Engineer: This site on the rice cytosolic protein DHAR1, a probable glutathione S-transferase, mixes aromatic rings with acidic patches and lysine-bearing loops. How does a minibinder suit such different chemistries at once?

The target sequence is: MGVEVCVKAAVGHPDTLGDCPFSQRVLLTLEEKKVPYEMKLIDVQNKPDWFLKISPEGKVPVFNGGDGKWIPDSDVITQVIEEKYPTPSLVTPPEYASVGSKIFSCFTTFLKSKDPNDGSEKALLTELQALEEHLKAHGPFINGQNISAADLSLAPKLYHLQVALEHFKGWKIPEDLTNVHAYTEALFSRESFIKTKAAKEHLIAGWAPKVNA

The starting binder, 92 residues long, is: GRAETLRRIRGWKKHMALDQASIARFLARIRQLKRLIGAAERRQRAGDDTPAQFHYRDQLRAELAVVENLLHEVLWNMADAEDEQKGHLARL

Here is the predicted structure of the unmutated complex.
């Protein structure tokens, strides 16, 4: 029995990889560890009965490490993968584990904001500046020269931020955050990221109803 | 058919309630962790900077990152489940 992972299919395109950043986090982890796996695409608009048997809550991602036991929650899944496939190590030291952890929530608040004076842009910029200072001091990745779990958690979220803020707000990460720009360029150019990213059209389609609500 | 659609709706309502309870727990823990981290940082600025105090602070920050991600992942899956539910209701 091999390694299997169920991930979100693109809405309206059931044979195409979807926009779930937590699904991508798991795929990135498997790709960076060079673990062979079978990817199963789940139409989250009409979840099949076989999927609901292995994921009764209907959540993606879910992971089977080869023993027939299906595990949800991307934090748990990536910990299990690290334990089973410890080389190369993707362990992020606890002192760096929270770097960038507020960016996704600040991004989504700003993205959905209808009031330019509600402080949501400033809140996001504060978190991006904190990432900038960390990368300047400790980069090029969160844990230095080697990519680790914190980078793989953050990279899909930065991709969503870049694509969605440009499309819906005409907003780009300030050019003076040069370490953040170099970081995203390095992450997004990795083979693991290219293999696991959804096309930007699927990200835009996924955010559109949430922005327009 | 119709019976299957109604079964899917009942399942969704059950899991929505469980997800809402999880969100409340995650938010409460996030607030608690922020308070504890703030207190640890104040002690360090006041000179209590032993290796044990740095380790404690780092463990709190690591847990905060995990709980924040759990919250976002639940919210992501709830949004997908809501969209699916709208499709089921339309078929009734």
């Amino acid at each position: 029995m091999g390694v299997e992972v169920c991930v979100k299919a693109a809405v309206g395109h059931p044979d195409t990889l979807g926009d779930c950043p937590f699904s991508q986090r798991v795929l990135l982890t498997l790709e960076e560890k060079k673990v062979p796996y079978e990817m199963k695409l789940i139409d989250v608009q009409n979840k099949p009965d076989w999927f609901l048997k292995i994921s009764p809550e209907g959540k993606v991602p879910v992971f089977n490490g080869g023993d027939g036991k299906w595990i949800p929650d991307s934090d748990v899944i990536t910990q299990v993968i690290e334990e089973k496939y410890p080389t190369p190590s993707l362990v992020t030291p606890p002192e760096y584990a929270s770097v960038g952890s507020k960016i996704f929530s600040c991004f989504t608040t700003f993205l959905k904001s209808k009031d330019p004076n509600d402080g949501s842009e400033k809140a996001l910029l504060t978190e991006l500046q904190a990432l900038e200072e960390h990368l300047k001091a400790h980069g090029p990745f969160i844990n230095g020269q080697n990519i680790s779990a914190a980078d793989l958690s953050l990279a899909p979220k930065l991709y969503h931020l870049q694509v969605a803020l440009e499309h819906f707000k005409g907003w780009k990460i300030p050019e003076d955050l040069t370490n953040v720009h170099a970081y995203t360029e390095a992450l997004f150019s990795r083979e693991s990221f290219i293999k696991t990213k959804a096309a930007k059209e699927h990200l835009i389609a996924g955010w559109a109803p949430k922005v327009n609500a | 058919g119709r019976a299957e659609t109604l079964r899917r709706i009942r399942g969704w309502k059950k899991h929505m309630a469980l997800d809402q309870a999880s969100i409340a727990r995650f938010l409460a823990r996030i607030r608690q962790l922020k308070r504890l981290i703030g207190a640890a940082e104040r002690r360090q600025r006041a000179g209590d900077d032993t290796p044990a105090q740095f380790h404690y602070r780092d463990q709190l920050r690591a847990e905060l990152a995990v709980v924040e991600n759990l919250l976002h992942e639940v919210l992501w899956n709830m949004a997908d489940a809501e969209d699916e539910q709208k499709g089921h209701l339309a078929r009734l």

Analyst: It meets the target with two helices, the second supplying most of the interface. All structures and effects here are computational, so a prediction decides each verdict rather than an assay. Each candidate edits the baseline, meaning the best binder so far.

Engineer: On helix 2, binder Asn69 hydrogen-bonds to target Asp75 and Lys157, while Ala81 grazes target Lys47. Suppose we introduce Asn69Leu/Ala81Asp. What happens to binding?

Analyst: It is predicted to weaken greatly, so the start remains the baseline. Leu69 keeps contact with target Phe22 and Asp75 but loses the hydrogen bonds, and Asp81 forms a salt bridge with target Lys47. Leaving charged groups beside a nonpolar side chain may be costly, though neither edit is isolated.

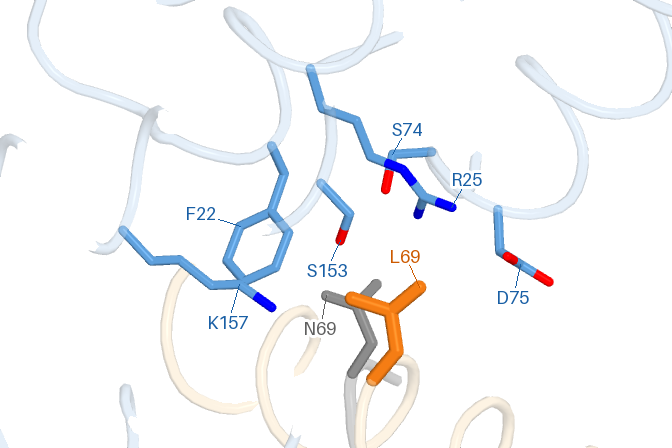
Asn69Leu near target Phe22, Asp75 and Lys157, with the old side chain gray, the new one orange and target residues blue. In every panel, a dashed line is a polar contact in that particular model; the text goes by what most predictions agree on, which may be fewer bonds.

Engineer: Binder His72, on helix 2, lies against target Phe22, Phe104 and Ser105. Does His72Ala reduce affinity?

Analyst: No, it slightly raises predicted affinity and joins the baseline. Alanine still touches both phenylalanines, which may prefer a small nonpolar neighbour to a polar ring.

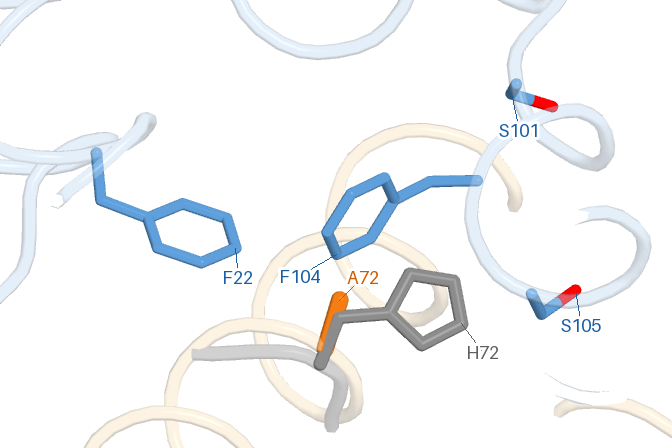
His72Ala beside target Phe22, Phe104 and Ser105.

Engineer: One turn along, binder Trp76 fills a pocket of target Asp19, Cys20, Pro21, Phe22, Phe104, His160 and Trp207. Summarise the consequence of Trp76Leu.

Analyst: Essentially unaltered binding is predicted, so tryptophan stays. Leucine contacts target Pro21, Phe22, Trp207 and Lys210, apparently covering enough hydrophobic surface despite its smaller size.

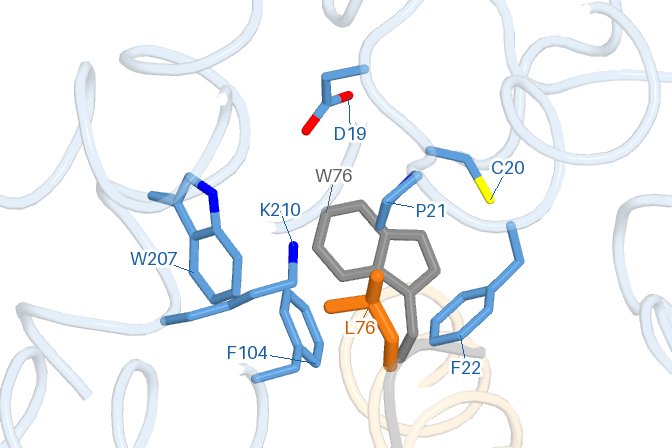
Trp76Leu among target Pro21, Phe22, Trp207 and Lys210.

Engineer: Next to that tryptophan, binder Asn77 touches target Lys59 and hydrogen-bonds to the backbone of target Val60. Would swapping the baseline for Trp76Ser/Asn77Phe improve our hit?

Analyst: No, it is a large predicted setback. Ser76 reaches only target Phe22, and Phe77 rests on target Lys59 without the backbone bond. An emptied pocket is a plausible cause, but the phenylalanine may contribute.

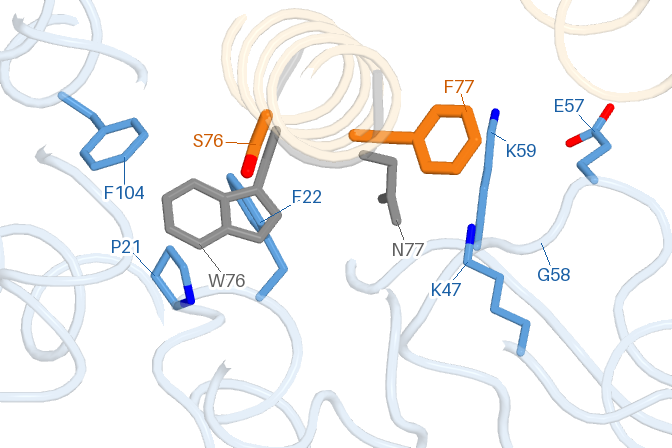
Trp76Ser/Asn77Phe with target Pro21, Phe22, Lys59 and Phe104.

Engineer: On helix 1, binder Arg8 pairs with target Asp49, touches target Leu52 and hydrogen-bonds to the target's Lys47 backbone. Which way does Arg8Asn move binding?

Analyst: Neither way appreciably, as modelled, and the baseline holds. Asn8 has no lasting contact, but binder Leu6, Ile9 and Met16 gain some. A shift of helix 1 may make up for the loss.

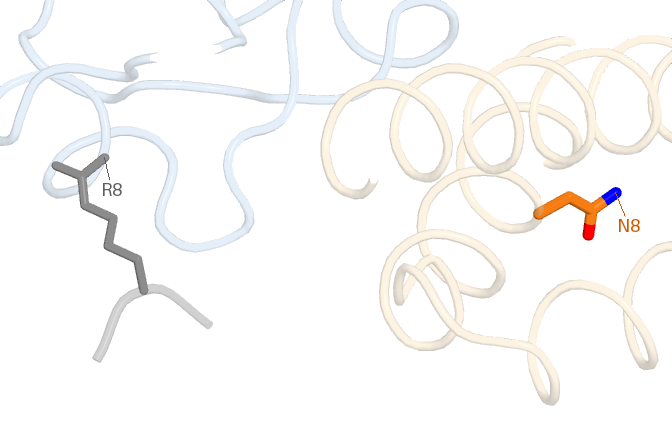
Arg8Asn, with the old binder laid onto the new pose and no target residue near enough to draw.

Engineer: Suppose we try Arg8Gln/Val66Ile, replacing that same arginine and a helix 2 valine that rests on target Asp75. What happens?

Analyst: Binding is expected to weaken. Gln8 only brushes target Asn46, and Ile66 hardly reaches target Asp75 and Gln79. Since asparagine is tolerated at position 8, losing arginine is not a sufficient explanation, and the contacts leave the cause unclear.

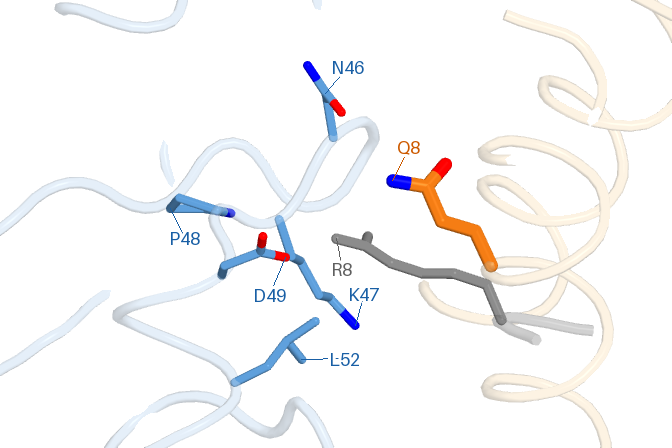
Arg8Gln near target Asn46, Lys47, Asp49 and Leu52.

Engineer: Binder Glu84, late in helix 2, touches target Gln45 and holds target Lys47 by a salt bridge and a backbone hydrogen bond. Does editing it along with the pocket tryptophan, as Trp76Asp/Glu84Leu, reduce affinity?

Analyst: Yes, predicted affinity falls sharply. Asp76 touches target Phe22 and pairs with target Lys210, vacating most of the pocket. Leu84 keeps only target Gln45, and binder Arg8 loses its polar links. Both a charge among aromatic rings and a looser hold on the target's Lys47 loop could matter.

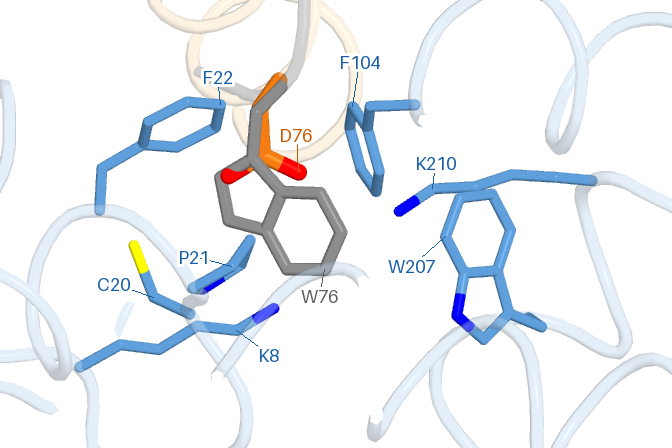
Trp76Asp with target Phe22, Phe104, Trp207 and Lys210.

Engineer: Summarise the effect of Val66Arg alone, at the valine facing target Asp75.

Analyst: Computed binding is about the same, so the edit is set aside. Arginine leans on that aspartate without forming a salt bridge, while binder Asn69 loses hydrogen bonds to target Ser74 and Asp75. Nearby opposite charges do not guarantee a gain.

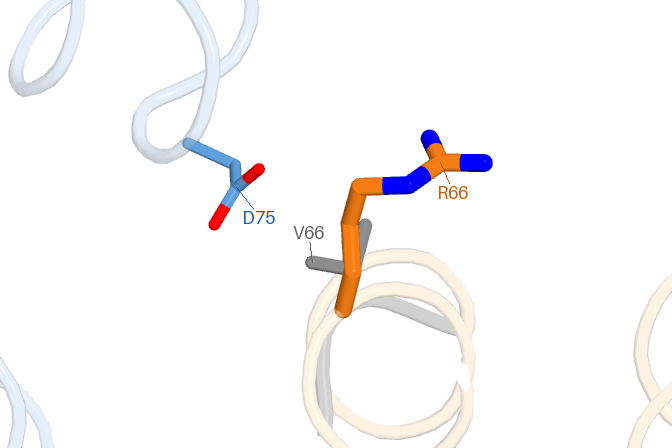
Val66Arg beside target Asp75.

Engineer: In helix 2, binder Glu68 hydrogen-bonds to target Ser101. Binder Glu73 sits against target Phe22 and Asp73, bonding to the side chain and backbone of target Ser74. Would Glu68Thr/Glu73Trp improve our hit?

Analyst: No, the prediction is a setback. Thr68 scarcely meets target Ser101. Trp73 contacts target Phe22, Lys59, Pro72 and Asp73 and bonds to the target's Val60 backbone. That may not repay the lost serine bonds, although either edit could be responsible.

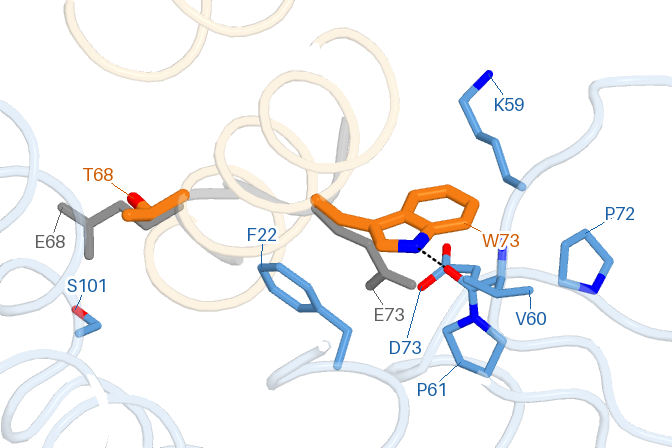
Glu68Thr/Glu73Trp with target Phe22, Val60, Asp73 and Ser101.

Engineer: Binder Asp80, on helix 2, pairs with target Lys8 and Lys210 and touches target Val44. Which direction does binding take with Asp80Glu/Glu84Leu, which also replaces the partner of target Lys47?

Analyst: Downward, as predicted. Glu80 keeps the salt bridges but approaches the like charge of target Asp19. Leu84 lies on target Val44 and Gln45, and binder Arg8 again loses its polar links. Repulsion, the missing Lys47 pairing or both could explain it.

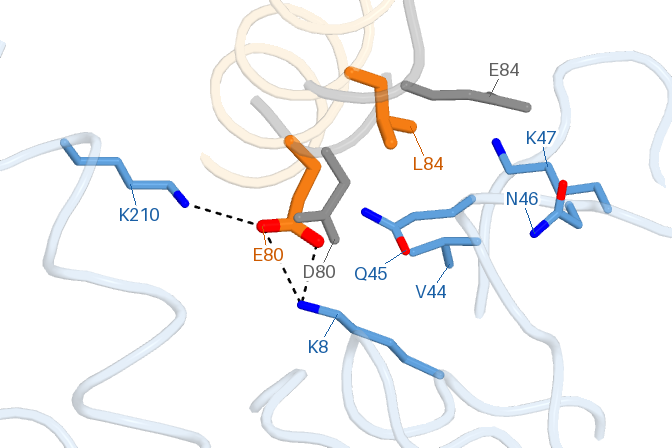
Asp80Glu/Glu84Leu near target Lys8, Val44, Lys47 and Lys210.

Engineer: The binder's own Asp19, on helix 1, forms a salt bridge with target Lys59. Suppose we introduce Asp19Met/Val66Arg, again changing the valine by target Asp75. What follows?

Analyst: Binding is predicted to improve, and both edits enter the baseline. Met19 lies along target Lys59, Arg66 meets target Asp75, and binder His15 and Leu18 gain contacts. Val66Arg alone changes little, so methionine probably drives the gain, perhaps by fitting against lysine's hydrocarbon stem and settling helix 1.

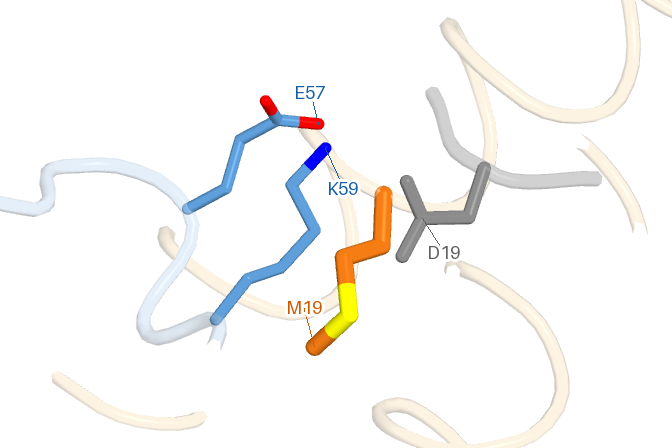
Asp19Met beside target Glu57 and Lys59.

Engineer: Binder Leu70, on helix 2, touches target Asp73 and Asp75. Does Leu70Arg reduce affinity?

Analyst: No, modelled affinity stays about level, and leucine remains. Arg70 keeps those contacts and adds a salt bridge to target Asp73, but binder Asn69 loses its bond to target Asp75. The changes may cancel.

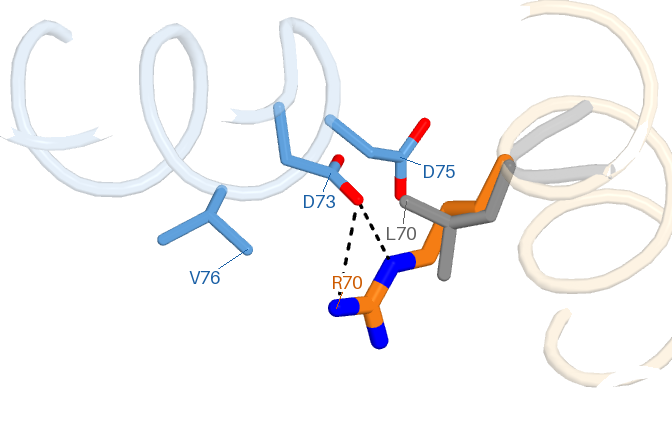
Leu70Arg near target Asp73, Asp75 and Val76.

Engineer: Binder Arg57, on helix 2, has no persistent target contact, whereas Trp76 occupies the pocket. Summarise Arg57Tyr/Trp76Tyr.

Analyst: Little change in predicted binding, so neither is kept. Tyr57 also finds no stable partner. Tyr76 contacts target Cys20, Pro21, Phe22, Trp207 and Lys210 and hydrogen-bonds to target Lys8 and Asp19. Its ring and hydroxyl seem a fair substitute for tryptophan.

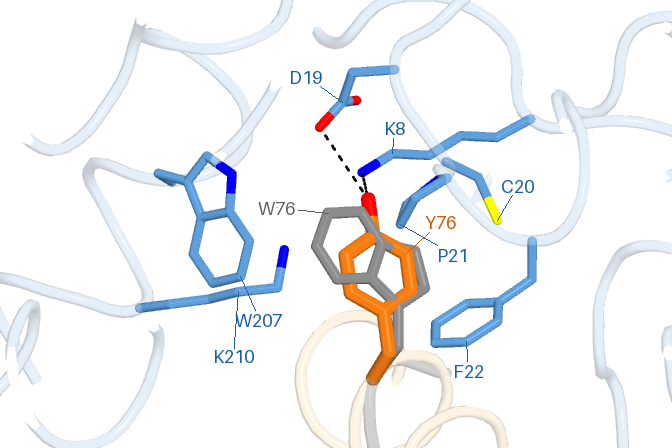
Trp76Tyr among target Lys8, Asp19, Phe22 and Trp207.

Engineer: On helix 1, binder His15 touches target Leu52 and Glu57 and bonds to the target's Pro56 backbone. On helix 2, Asp83 skims target Gln45 and Pro209. Would His15Arg/Asp83Gln improve our hit?

Analyst: Yes, a slight predicted improvement, making this the baseline. Arg15 stretches over target Leu52, Pro56 and Glu57, despite the nearby positive charge of target Lys47. Gln83 settles on target Pro209, and binder Arg8 regains its bridge to target Asp49. Closer packing may help, but neither edit can take sole credit.

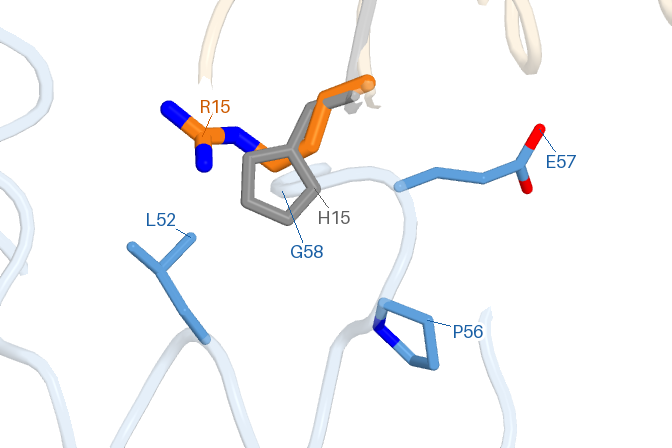
His15Arg with target Leu52, Pro56 and Glu57.

Engineer: Binder Ser22, on helix 1, hydrogen-bonds to target Glu57, and Glu84 still pairs with target Lys47. Which way does binding go with Ser22Lys/Glu84His?

Analyst: Downward, in the prediction. Lys22 bridges to target Glu57 and Asp73 but sits near the like charge of target Lys59. His84 holds target Gln45 and loses Lys47, while binder Arg7 and Arg8 lose target Asp49. Every candidate replacing Glu84 fares worse, which suggests the acid matters, although each carries another edit.

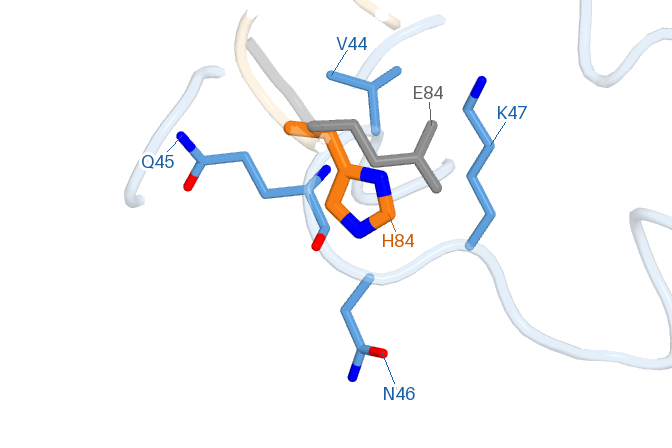
Glu84His near target Val44, Gln45 and Lys47.

Engineer: Suppose we make Arg8Lys/Ser22Thr, where the arginine holds target Lys47 and Asp49 and the serine holds target Glu57. What happens?

Analyst: Little change in binding is expected, and the baseline stands. Thr22 preserves the hydrogen bond, while Lys8 bonds to target Asn46 instead. Arginine's particular contacts again appear dispensable.

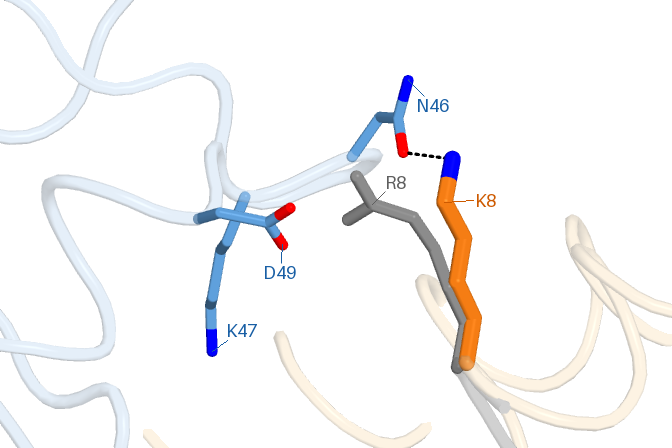
Arg8Lys beside target Asn46, Lys47 and Asp49.

Engineer: Does Arg8Lys/Asn69Trp reduce affinity? It repeats that arginine edit and replaces the asparagine bonded to target Asp75 and Lys157.

Analyst: Yes, computed affinity drops. Lys8 again bonds to target Asn46, and Trp69 lies against target Ser101, Phe104 and Lys157 without asparagine's hydrogen bonds. Because Arg8Lys is tolerated alongside Ser22Thr, position 69 is the likelier cause, consistent with the leucine candidate.

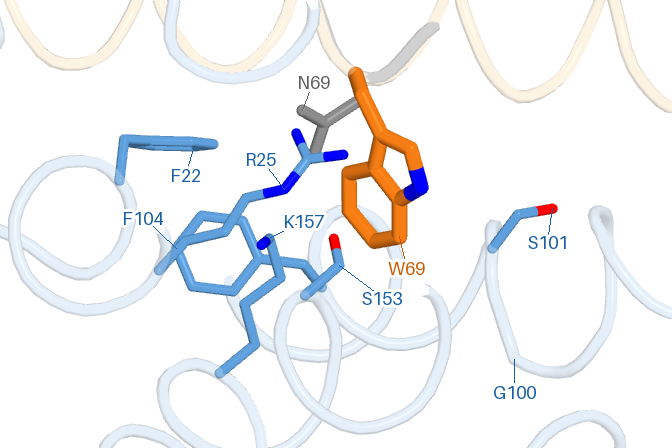
Asn69Trp among target Ser101, Phe104 and Lys157.

Engineer: In which direction does Asn77Val move binding, given that asparagine's contact with target Lys59 and bond to the target's Val60 backbone?

Analyst: No clear movement is predicted, so asparagine stays. Valine makes only glancing contact with those residues, suggesting that the backbone bond is not essential.

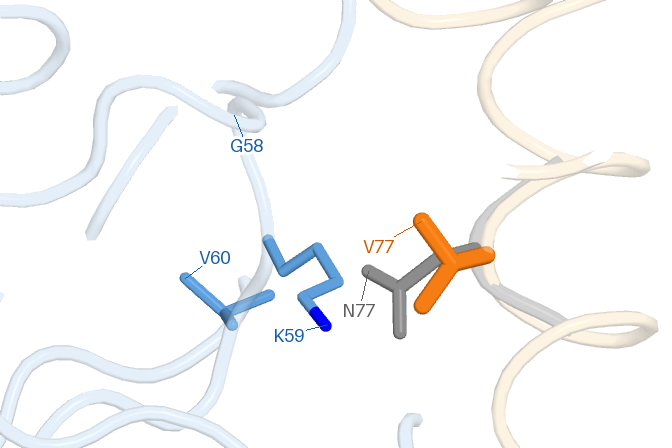
Asn77Val near target Gly58, Lys59 and Val60.

Engineer: Which candidate is best overall?

Analyst: The one carrying His15Arg/Asp19Met/Val66Arg/His72Ala/Asp83Gln, whose predicted binding is far better than the start's.

Its sequence is: GRAETLRRIRGWKKRMALMQASIARFLARIRQLKRLIGAAERRQRAGDDTPAQFHYRDQLRAELARVENLLAEVLWNMADAEQEQKGHLARL

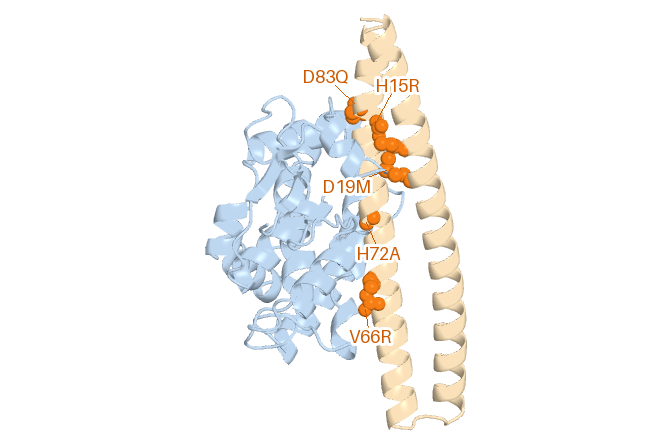
The whole final complex, with the target pale blue, the binder pale orange and side chains that differ from the start as orange spheres.

Engineer: What does this target want from a binder?

Analyst: The predictions favor a helix 2 that combines hydrophobic cover with well-placed polar groups. Binder position 76 suits a sizeable, largely hydrophobic side chain against target Pro21, Phe22 and Trp207, with tryptophan, leucine or tyrosine all serving. At 72, alanine has a slight edge over histidine. The favored polar set is binder Asn69 for target Asp75 and Lys157, Glu73 for target Ser74, Asp80 for target Lys8 and Lys210, and Glu84 for target Lys47, though that evidence comes from paired edits.

On helix 1, they favor Met19 along target Lys59 and, more tentatively, Arg15 across target Leu52, Pro56 and Glu57, accompanied by Gln83 on helix 2. Binder positions 8, 66, 70 and 77 each tolerate some change. The predictions argue against a small polar or acidic residue at 76, a hydrophobic replacement at 69 and giving up the acid at 84, and an added salt bridge is no assurance of a better design.